# Antibody Fv mutations against a Cro/Cl family transcriptional regulator

The target, a Cro/Cl family transcriptional regulator from Bacillota (possibly a single domain; its residues carry no prefix): MLNHKMKIARMEKGYTQQQLAQKIGITRQTISLIEKGAYNPSLKLCMEICYELEKTLDQLFWIDKEGD

The starting Fv (heavy chain H: and light chain L:, each numbered sequentially): VH: QVQLVQSGAEVKETGESLNISCKVSGNNFSDYVISWVRQMPGNGLEWMGRIFLISLRANYRPSFQGHVTISADKSTSTAYLQWRSLKASDTAMYYCARTDLEAVLNPRLRNNSIIWGQGTMVTVSS VL: EIVMTQSPLTLPVTPGAPASISCRSSQSVVNDDGDDALDWYLQKPGQSPQLLIYLVSKRYSGVPDRFSGSGSGTDFTLKISRVEAEDVGVYYCMQSVMLADFGQGTRLEIK

In silico complex, binder last:
């Protein structure tokens, strides 16, 4: 499941995937997998992404009932 | 083709403020990103910055950071380029351009997604 | 900021002849998807800019197939197979990885 909300927030900050990964201390590949919906981040990692992108968990990681 | 409507030409003096506008045509305001491009007389194009209309957050080319403000108003479907204090070097043509947010997120979808304004000439005399 | 350097800056061409414009970036323009985010614009006299080519080689809607783009890394080329009078104007390359930077422009002239 694609995470367009996270990608939009990252681009609003002017970050490439590599730049965001460096700021959080994870790999670019992990950021890519999160945005593609192929990796379910821990709550702690979600919160760190939210702090860096100046968003809330609801703004970035809300999942509709019929989606994963 | 469809063209974004920009505000009329401006003749101003150094030190004055200015707000020029770009009416954002389209079905859903939040589906777009608006970019501003400057062209000084006899010179090439300069990308100034953009605003994501979904969030009203702007990015700037570093050389323009702090000199201009890019903003928008959803209720009037209008984007703005603003100066607090004009310089003679701000004399230029200013274009706005609308790009679909989806094409910004995935540049492979960029075909047929860009609409330009007609330009606003700003003349700043000392 | 990425410096985009075009050559030549002025290009006089005989009608019907081919034209080639070079663009070099000061650093990689590869985006998050692994594509080179290099675009080509044309500004005809008295007009707003128009997109010709995006992602190095993809033609924008309505652009004739005599326009083609190529390149990789930091070196890119726009080619016009047979220049027509309507092709007169200034050509710009632009990187659009995250923010954007235009080259200085190449003025295409009919001689």
């Amino acid at each position: 499941m694609l995470n367009h909300k996270m990608k939009i927030a990252r681009m609003e900050k002017g970050y490439t995937q590599q730049q965001l990964a460096q700021k959080i201390g994870i790999t670019r590949q992990t950021i890519s997998l999160i945005e593609k919906g192929a990796y379910n981040p821990s709550l702690k990692l979600c919160m760190e992404i939210c702090y860096e992108l100046e968003k809330t968990l609801d703004q970035l990681f809300w999942i509709d009932k019929e989606g994963d | 083709q469809v063209q974004l409507v920009q505000s009329g030409a401006e003749v101003k003096e150094t030190g004055e403020s200015l707000n020029i506008s770009c009416k954002v045509s389209g079905n859903n305001f939040s589906d777009y990103v608006i970019s501003w491009v400057r062209q000084m007389p006899g010179n090439g194009l300069e990308w100034m910055g953009r605003i994501f209309l979904i969030s009203l957050r702007a990015n700037y080319r570093p050389s323009f950071q702090g000199h201009v403000t890019i903003s928008a108003d959803k209720s009037t479907s209008t984007a703005y380029l603003q100066w607090r204090s004009l310089k003679a070097s701000d004399t230029a043509m200013y274009y706005c351009a609308r790009t679909d947010l989806e094409a910004v997120l995935n540049p492979r979808l960029r075909n047929n997604s860009i609409i330009w304004g007609q330009g606003t000439m700003v003349t700043v005399s000392s | 900021e990425i410096v985009m350097t075009q050559s030549p800056l002025t290009l006089p061409v005989t009608p019907g002849a081919p034209a080639s414009i070079s663009c070099r970036s000061s650093q990689s323009v590869v985006n998050d998807d692994g594509d080179d985010a290099l675009d080509w614009y044309l500004q005809k006299p008295g007009q707003s800019p128009q997109l010709l080519i995006y992602l190095v080689s993809k033609r924008y809607s309505g652009v004739p197939d005599r326009f083609s783009g190529s390149g990789s890394g930091t070196d890119f080329t726009l080619k016009i197979s047979r220049v027509e009078a309507e092709d007169v104007g200034v050509y710009y390359c632009m990187q659009s990885v995250m923010l954007a930077d235009f080259g200085q422009g190449t003025r295409l002239e009919i001689k």

All structures and binding effects described here are computed predictions, not measurements.

## 1. Candidate H:F52I

H:F52I, in CDR-H2, ranks worse than the starting design, the first incumbent. Isoleucine lies against M11 and E12 of the target helix, as phenylalanine does. H:R50 even gains a hydrogen bond to the M11 backbone, and H:V104 meets M11, so the contacts do not explain the decline.

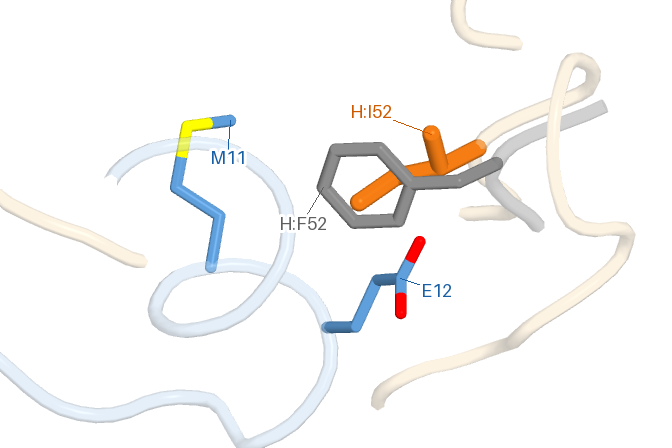
H:F52I beside M11 and E12, with the old side chain in gray, the new one in orange and target residues in blue. Here and below, any dashes link polar atoms that lie close in one sampled model; the text counts only contacts that most of the models share.

## 2. Candidate H:R50E

The predicted effect of H:R50E, also in CDR-H2, is negative. Arginine only grazes M11, and glutamate makes no stable contact. Elsewhere, L:D32 loses its hydrogen bond to the Q17 backbone, L:M98 leaves M11 and G14, and like charges approach each other (H:R57 and K13, L:D32 and E35). The arginine may therefore help position its neighbors.

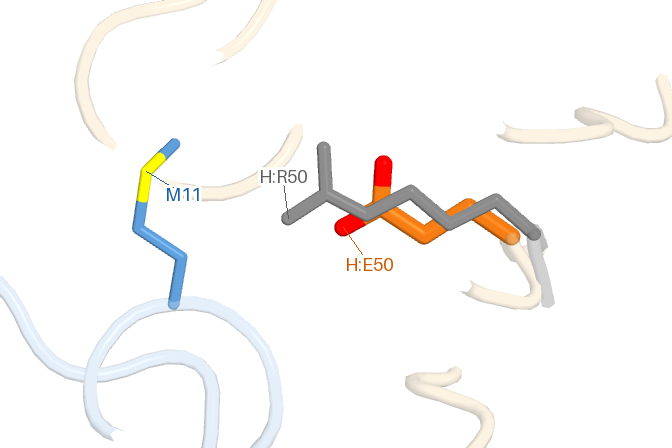
H:R50E with target M11.

## 3. Candidate L:D32H

With L:D32H in CDR-L1, the Fv is far less likely to bind, by the model. Aspartate forms a salt bridge with R10, rests against Q17 and hydrogen-bonds to its backbone. Histidine is bulkier and lacks the negative charge, and the candidate cannot be placed reliably on the target.

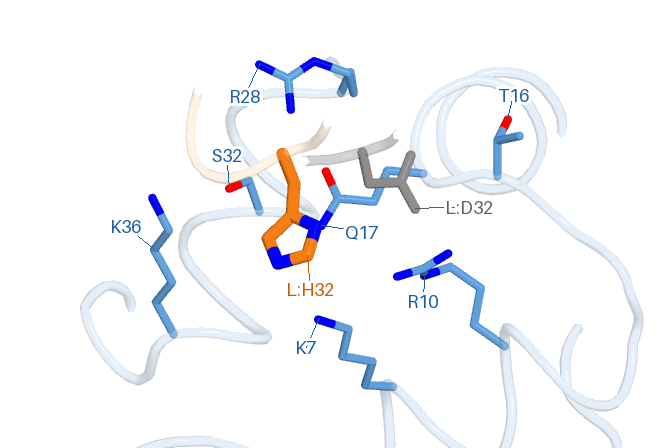
L:D32H with target residues including K7, R10, T16 and Q17.

## 4. Candidate H:V104M

H:V104M, in CDR-H3, is predicted to be harmless but brings no gain. The longer methionine packs against M11, which valine only brushes. This added nonpolar contact is not enough to displace the incumbent.

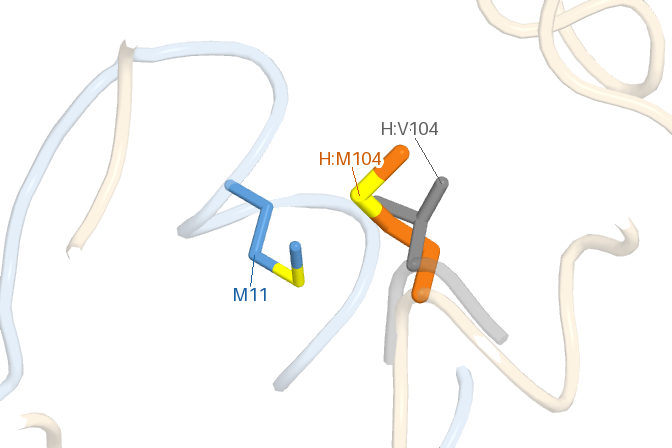
H:V104M with target M11.

## 5. Candidate H:F52L

H:F52L ranks about level with the incumbent. Leucine keeps the contacts with M11 and E12, and H:R50 and H:V104 engage M11 as in candidate 1, while H:L101 loses I8 and L:M98 loses Y15. An aromatic ring thus seems dispensable. Shape may matter more, since leucine, like phenylalanine, branches farther from the backbone than isoleucine does.

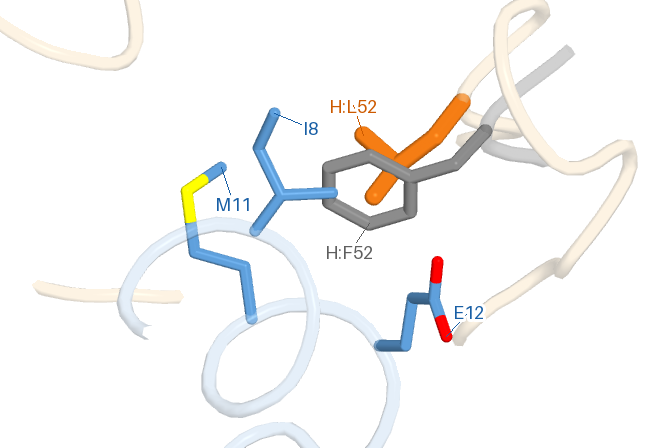
H:F52L with target I8, M11 and E12.

## 6. Candidate L:D32Q

The modelled interface deteriorates sharply with L:D32Q. Glutamine can form hydrogen bonds but cannot replace the salt bridge to R10, and no dependable binding geometry emerges. Together with the histidine result, this suggests that the site needs a short, negatively charged side chain.

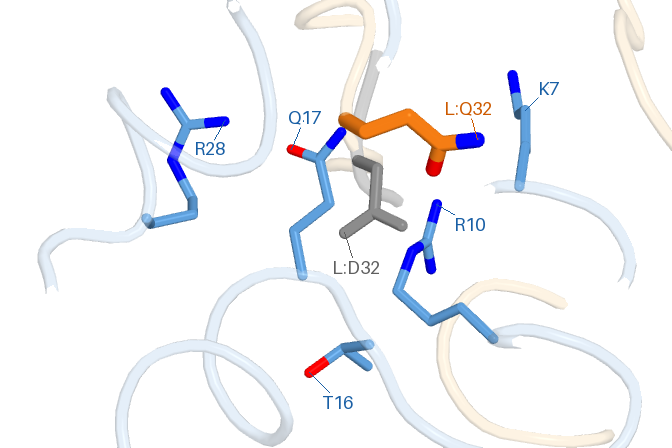
L:D32Q with target K7, R10, T16, Q17 and R28.

## 7. Candidate H:L101G

H:L101G, in CDR-H3, is predicted to be very harmful. Leucine packs against the hydrophobic I8, whereas with glycine the arrangement of the complex becomes uncertain. Glycine both removes nonpolar surface and frees the loop backbone, and either could account for the loss.

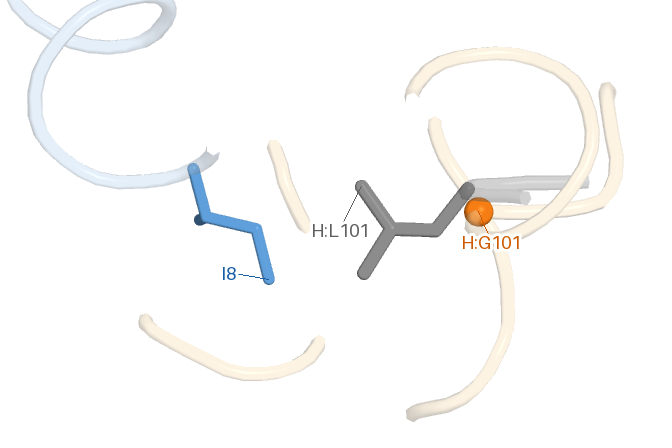
H:L101G with target I8.

## 8. Candidate H:S55W

H:S55W, in CDR-H2, ranks better and becomes the incumbent. Serine offers a hydrogen bond to E12. Tryptophan gives this up and spreads across K5, I8, A9 and E12 on the helix and K55 in a target loop. Its broad ring plausibly suits the nonpolar stems of the charged residues as well as I8 and A9. In addition, H:I54 reaches K5, H:R57 reaches K13 and L:D33 forms a salt bridge with K7, although L:M98 loses Y15.

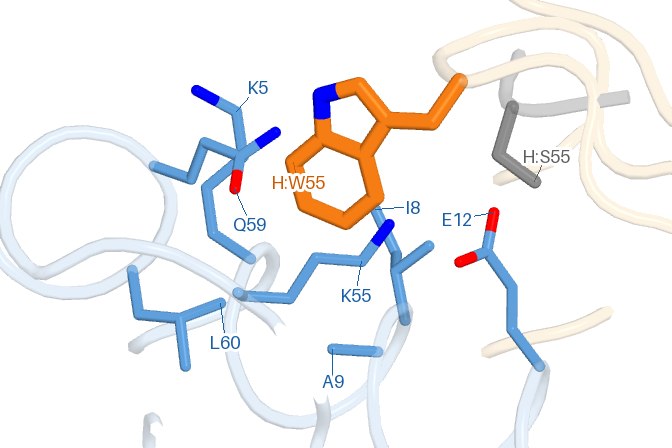
H:S55W with target residues including K5, I8, A9, E12 and K55.

## 9. Candidate H:R50L

Adding H:R50L to the new incumbent has a negative predicted effect. Leucine loses arginine's marginal contact with M11. Despite some gains nearby, the L:D33 salt bridge to K7, the L:D32 hydrogen bond to Q17 and the H:L105 contact with target H4 disappear. Acidic and nonpolar replacements both disturb light-chain contacts, which supports an indirect role for arginine.

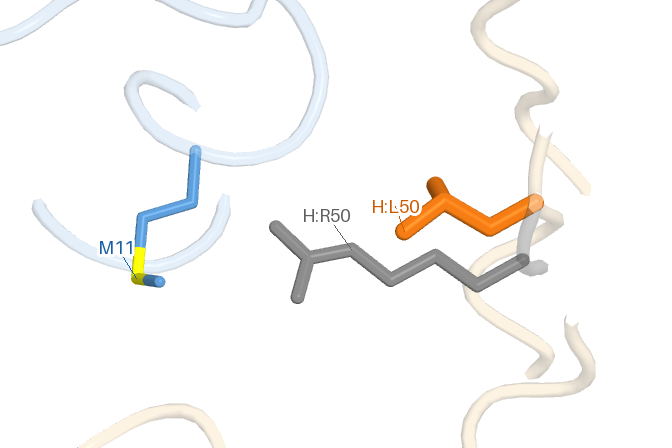
H:R50L with target M11.

## 10. Candidate H:N59Q

The predicted effect of H:N59Q, in CDR-H2, is neutral, and the incumbent stays. Asparagine hydrogen-bonds to the backbones of M11 and E12. The longer glutamine keeps the M11 bond and packs against E12 instead, while H:R57 loses K13 and L:M98 loses T16. Either amide appears to serve about equally well.

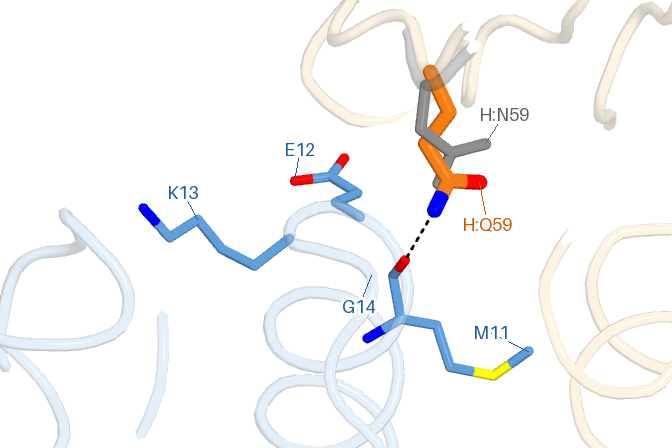
H:N59Q with target M11, E12, K13 and G14.

## 11. Candidate H:R57D

H:R57D, a charge reversal in CDR-H2, leaves the ranking essentially unchanged and is not retained. Arginine forms a salt bridge with E54 but sits near the positive K13 and K55. Aspartate pairs with K55 but sits near the negative E12. On this mixed-charge surface, each option seems to combine attraction with repulsion.

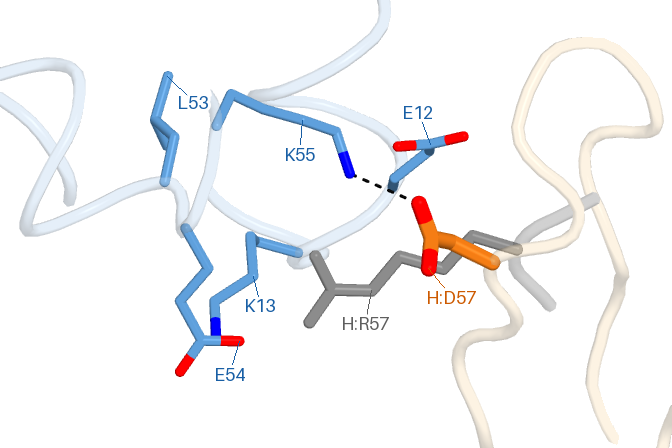
H:R57D with target residues including E12, K13, E54 and K55.

## 12. Candidate H:A58V

H:A58V, in CDR-H2, makes the Fv less likely to bind, by the model. Alanine and valine both merely skim E12, so target contacts offer no explanation. The branched side chain may fit the antibody's own structure less well.

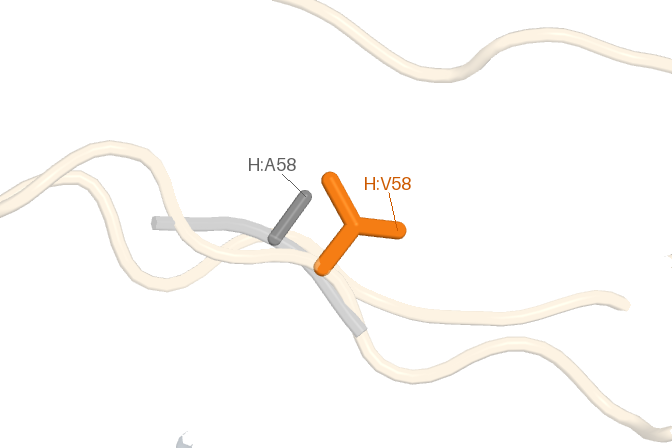
H:A58V, with no target residue close enough to be drawn.

## 13. Candidate H:W55R

H:W55R ranks far worse than the incumbent. Arginine gains a salt bridge with E12 but brings positive charge near K55 and gives up tryptophan's broad packing. H:I54 also loses K5, and H:R57 loses both K13 and its salt bridge with E54. As the serine comparison suggests, covering this patch seems more valuable than a polar bond to E12.

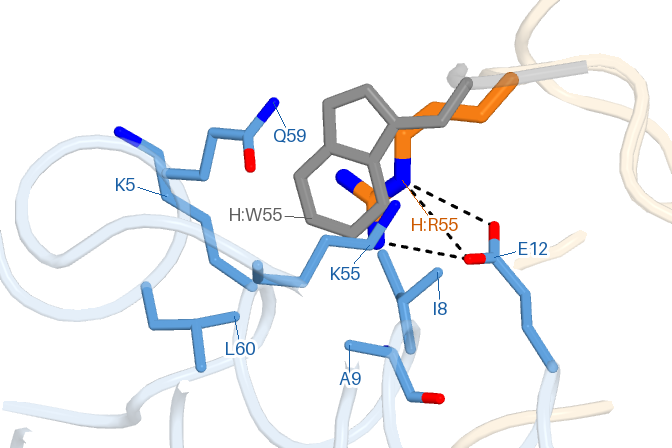
H:W55R with target residues including K5, I8, A9, E12 and K55.

## 14. Candidate H:L105I

The modelled interface improves with H:L105I in CDR-H3, and this candidate takes over as the incumbent. Isoleucine preserves leucine's packing on H4, K7 and I8 and its backbone hydrogen bond to K7, and it also reaches M11. Because the two residues are the same size, the benefit probably comes from a closer fit to the helix.

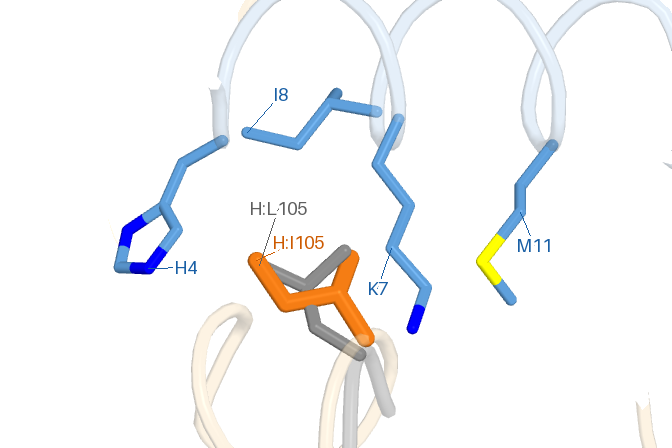
H:L105I with target H4, K7, I8 and M11.

## 15. Candidate L:M98V

L:M98V, in CDR-L3, is predicted to make little difference, so methionine remains. Methionine touches M11, G14 and T16, whereas the shorter valine touches G14, Y15 and T16. The target loop after the helix appears to accept either nonpolar shape.

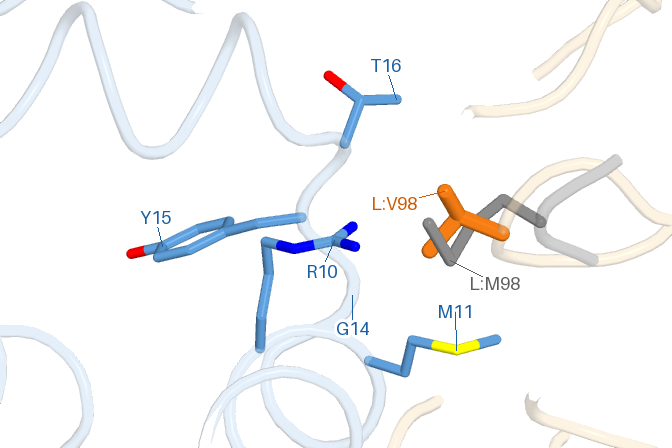
L:M98V with target residues including M11, G14, Y15 and T16.

## 16. Candidate H:N59L

H:N59L is predicted to be helpful and is carried forward. Leucine trades asparagine's hydrogen bond to the E12 backbone for packing on G14, whose lack of a side chain leaves room for a close approach. Meanwhile, H:R50 hydrogen-bonds to the M11 backbone, H:F52 reaches I8 and H:R57 gains a salt bridge with E12. Since glutamine brings no gain here, nonpolar character and these neighboring adjustments are the likely sources of the benefit.

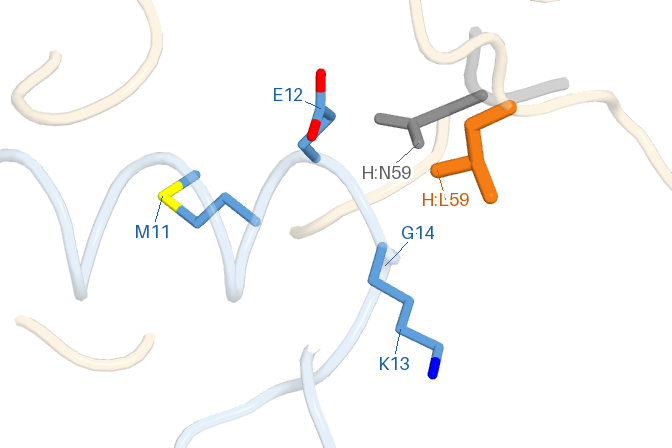
H:N59L with target M11, E12, K13 and G14.

## Final design

The best design combines H:S55W, H:L105I and H:N59L. It ranks far better than the start, and its interface is predicted with confidence.

Final sequences: VH: QVQLVQSGAEVKETGESLNISCKVSGNNFSDYVISWVRQMPGNGLEWMGRIFLIWLRALYRPSFQGHVTISADKSTSTAYLQWRSLKASDTAMYYCARTDLEAVINPRLRNNSIIWGQGTMVTVSS VL: EIVMTQSPLTLPVTPGAPASISCRSSQSVVNDDGDDALDWYLQKPGQSPQLLIYLVSKRYSGVPDRFSGSGSGTDFTLKISRVEAEDVGVYYCMQSVMLADFGQGTRLEIK

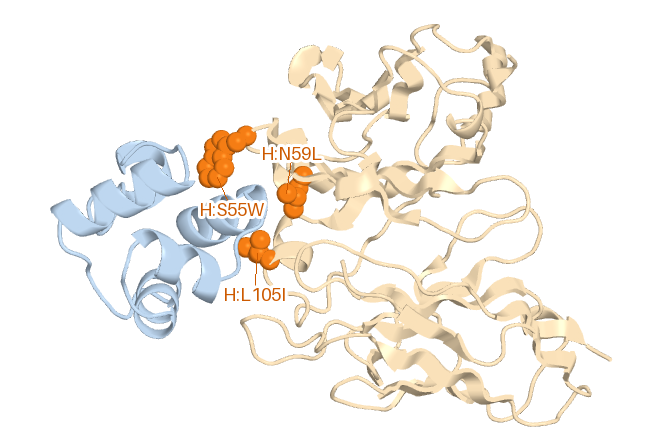
The final complex, with the target in pale blue, the binder in pale orange and the side chains that differ from the start as orange spheres.

## What the target favors

The predictions favor nonpolar coverage of the target helix from H4 to E12 and of the loop that follows. They favor tryptophan at H:55 over K5, I8, A9, E12 and K55, isoleucine at H:105 against H4, K7, I8 and M11, and leucine at H:59 against G14. Leucine at H:101 should stay against I8, and H:52 accepts phenylalanine or leucine beside M11 and E12.

The clearest polar preference is aspartate at L:32, paired with R10 and the Q17 backbone. L:D33 adds a salt bridge to K7, although that position is untested. Arginine is favored at H:50, perhaps for supporting its neighbors. There is more freedom at H:57 (arginine or aspartate) and at H:104 and L:98 (valine or methionine).

The predictions argue most strongly against histidine or glutamine at L:32, glycine at H:101 and arginine at H:55. They also disfavor glutamate or leucine at H:50, isoleucine at H:52 and valine at H:58.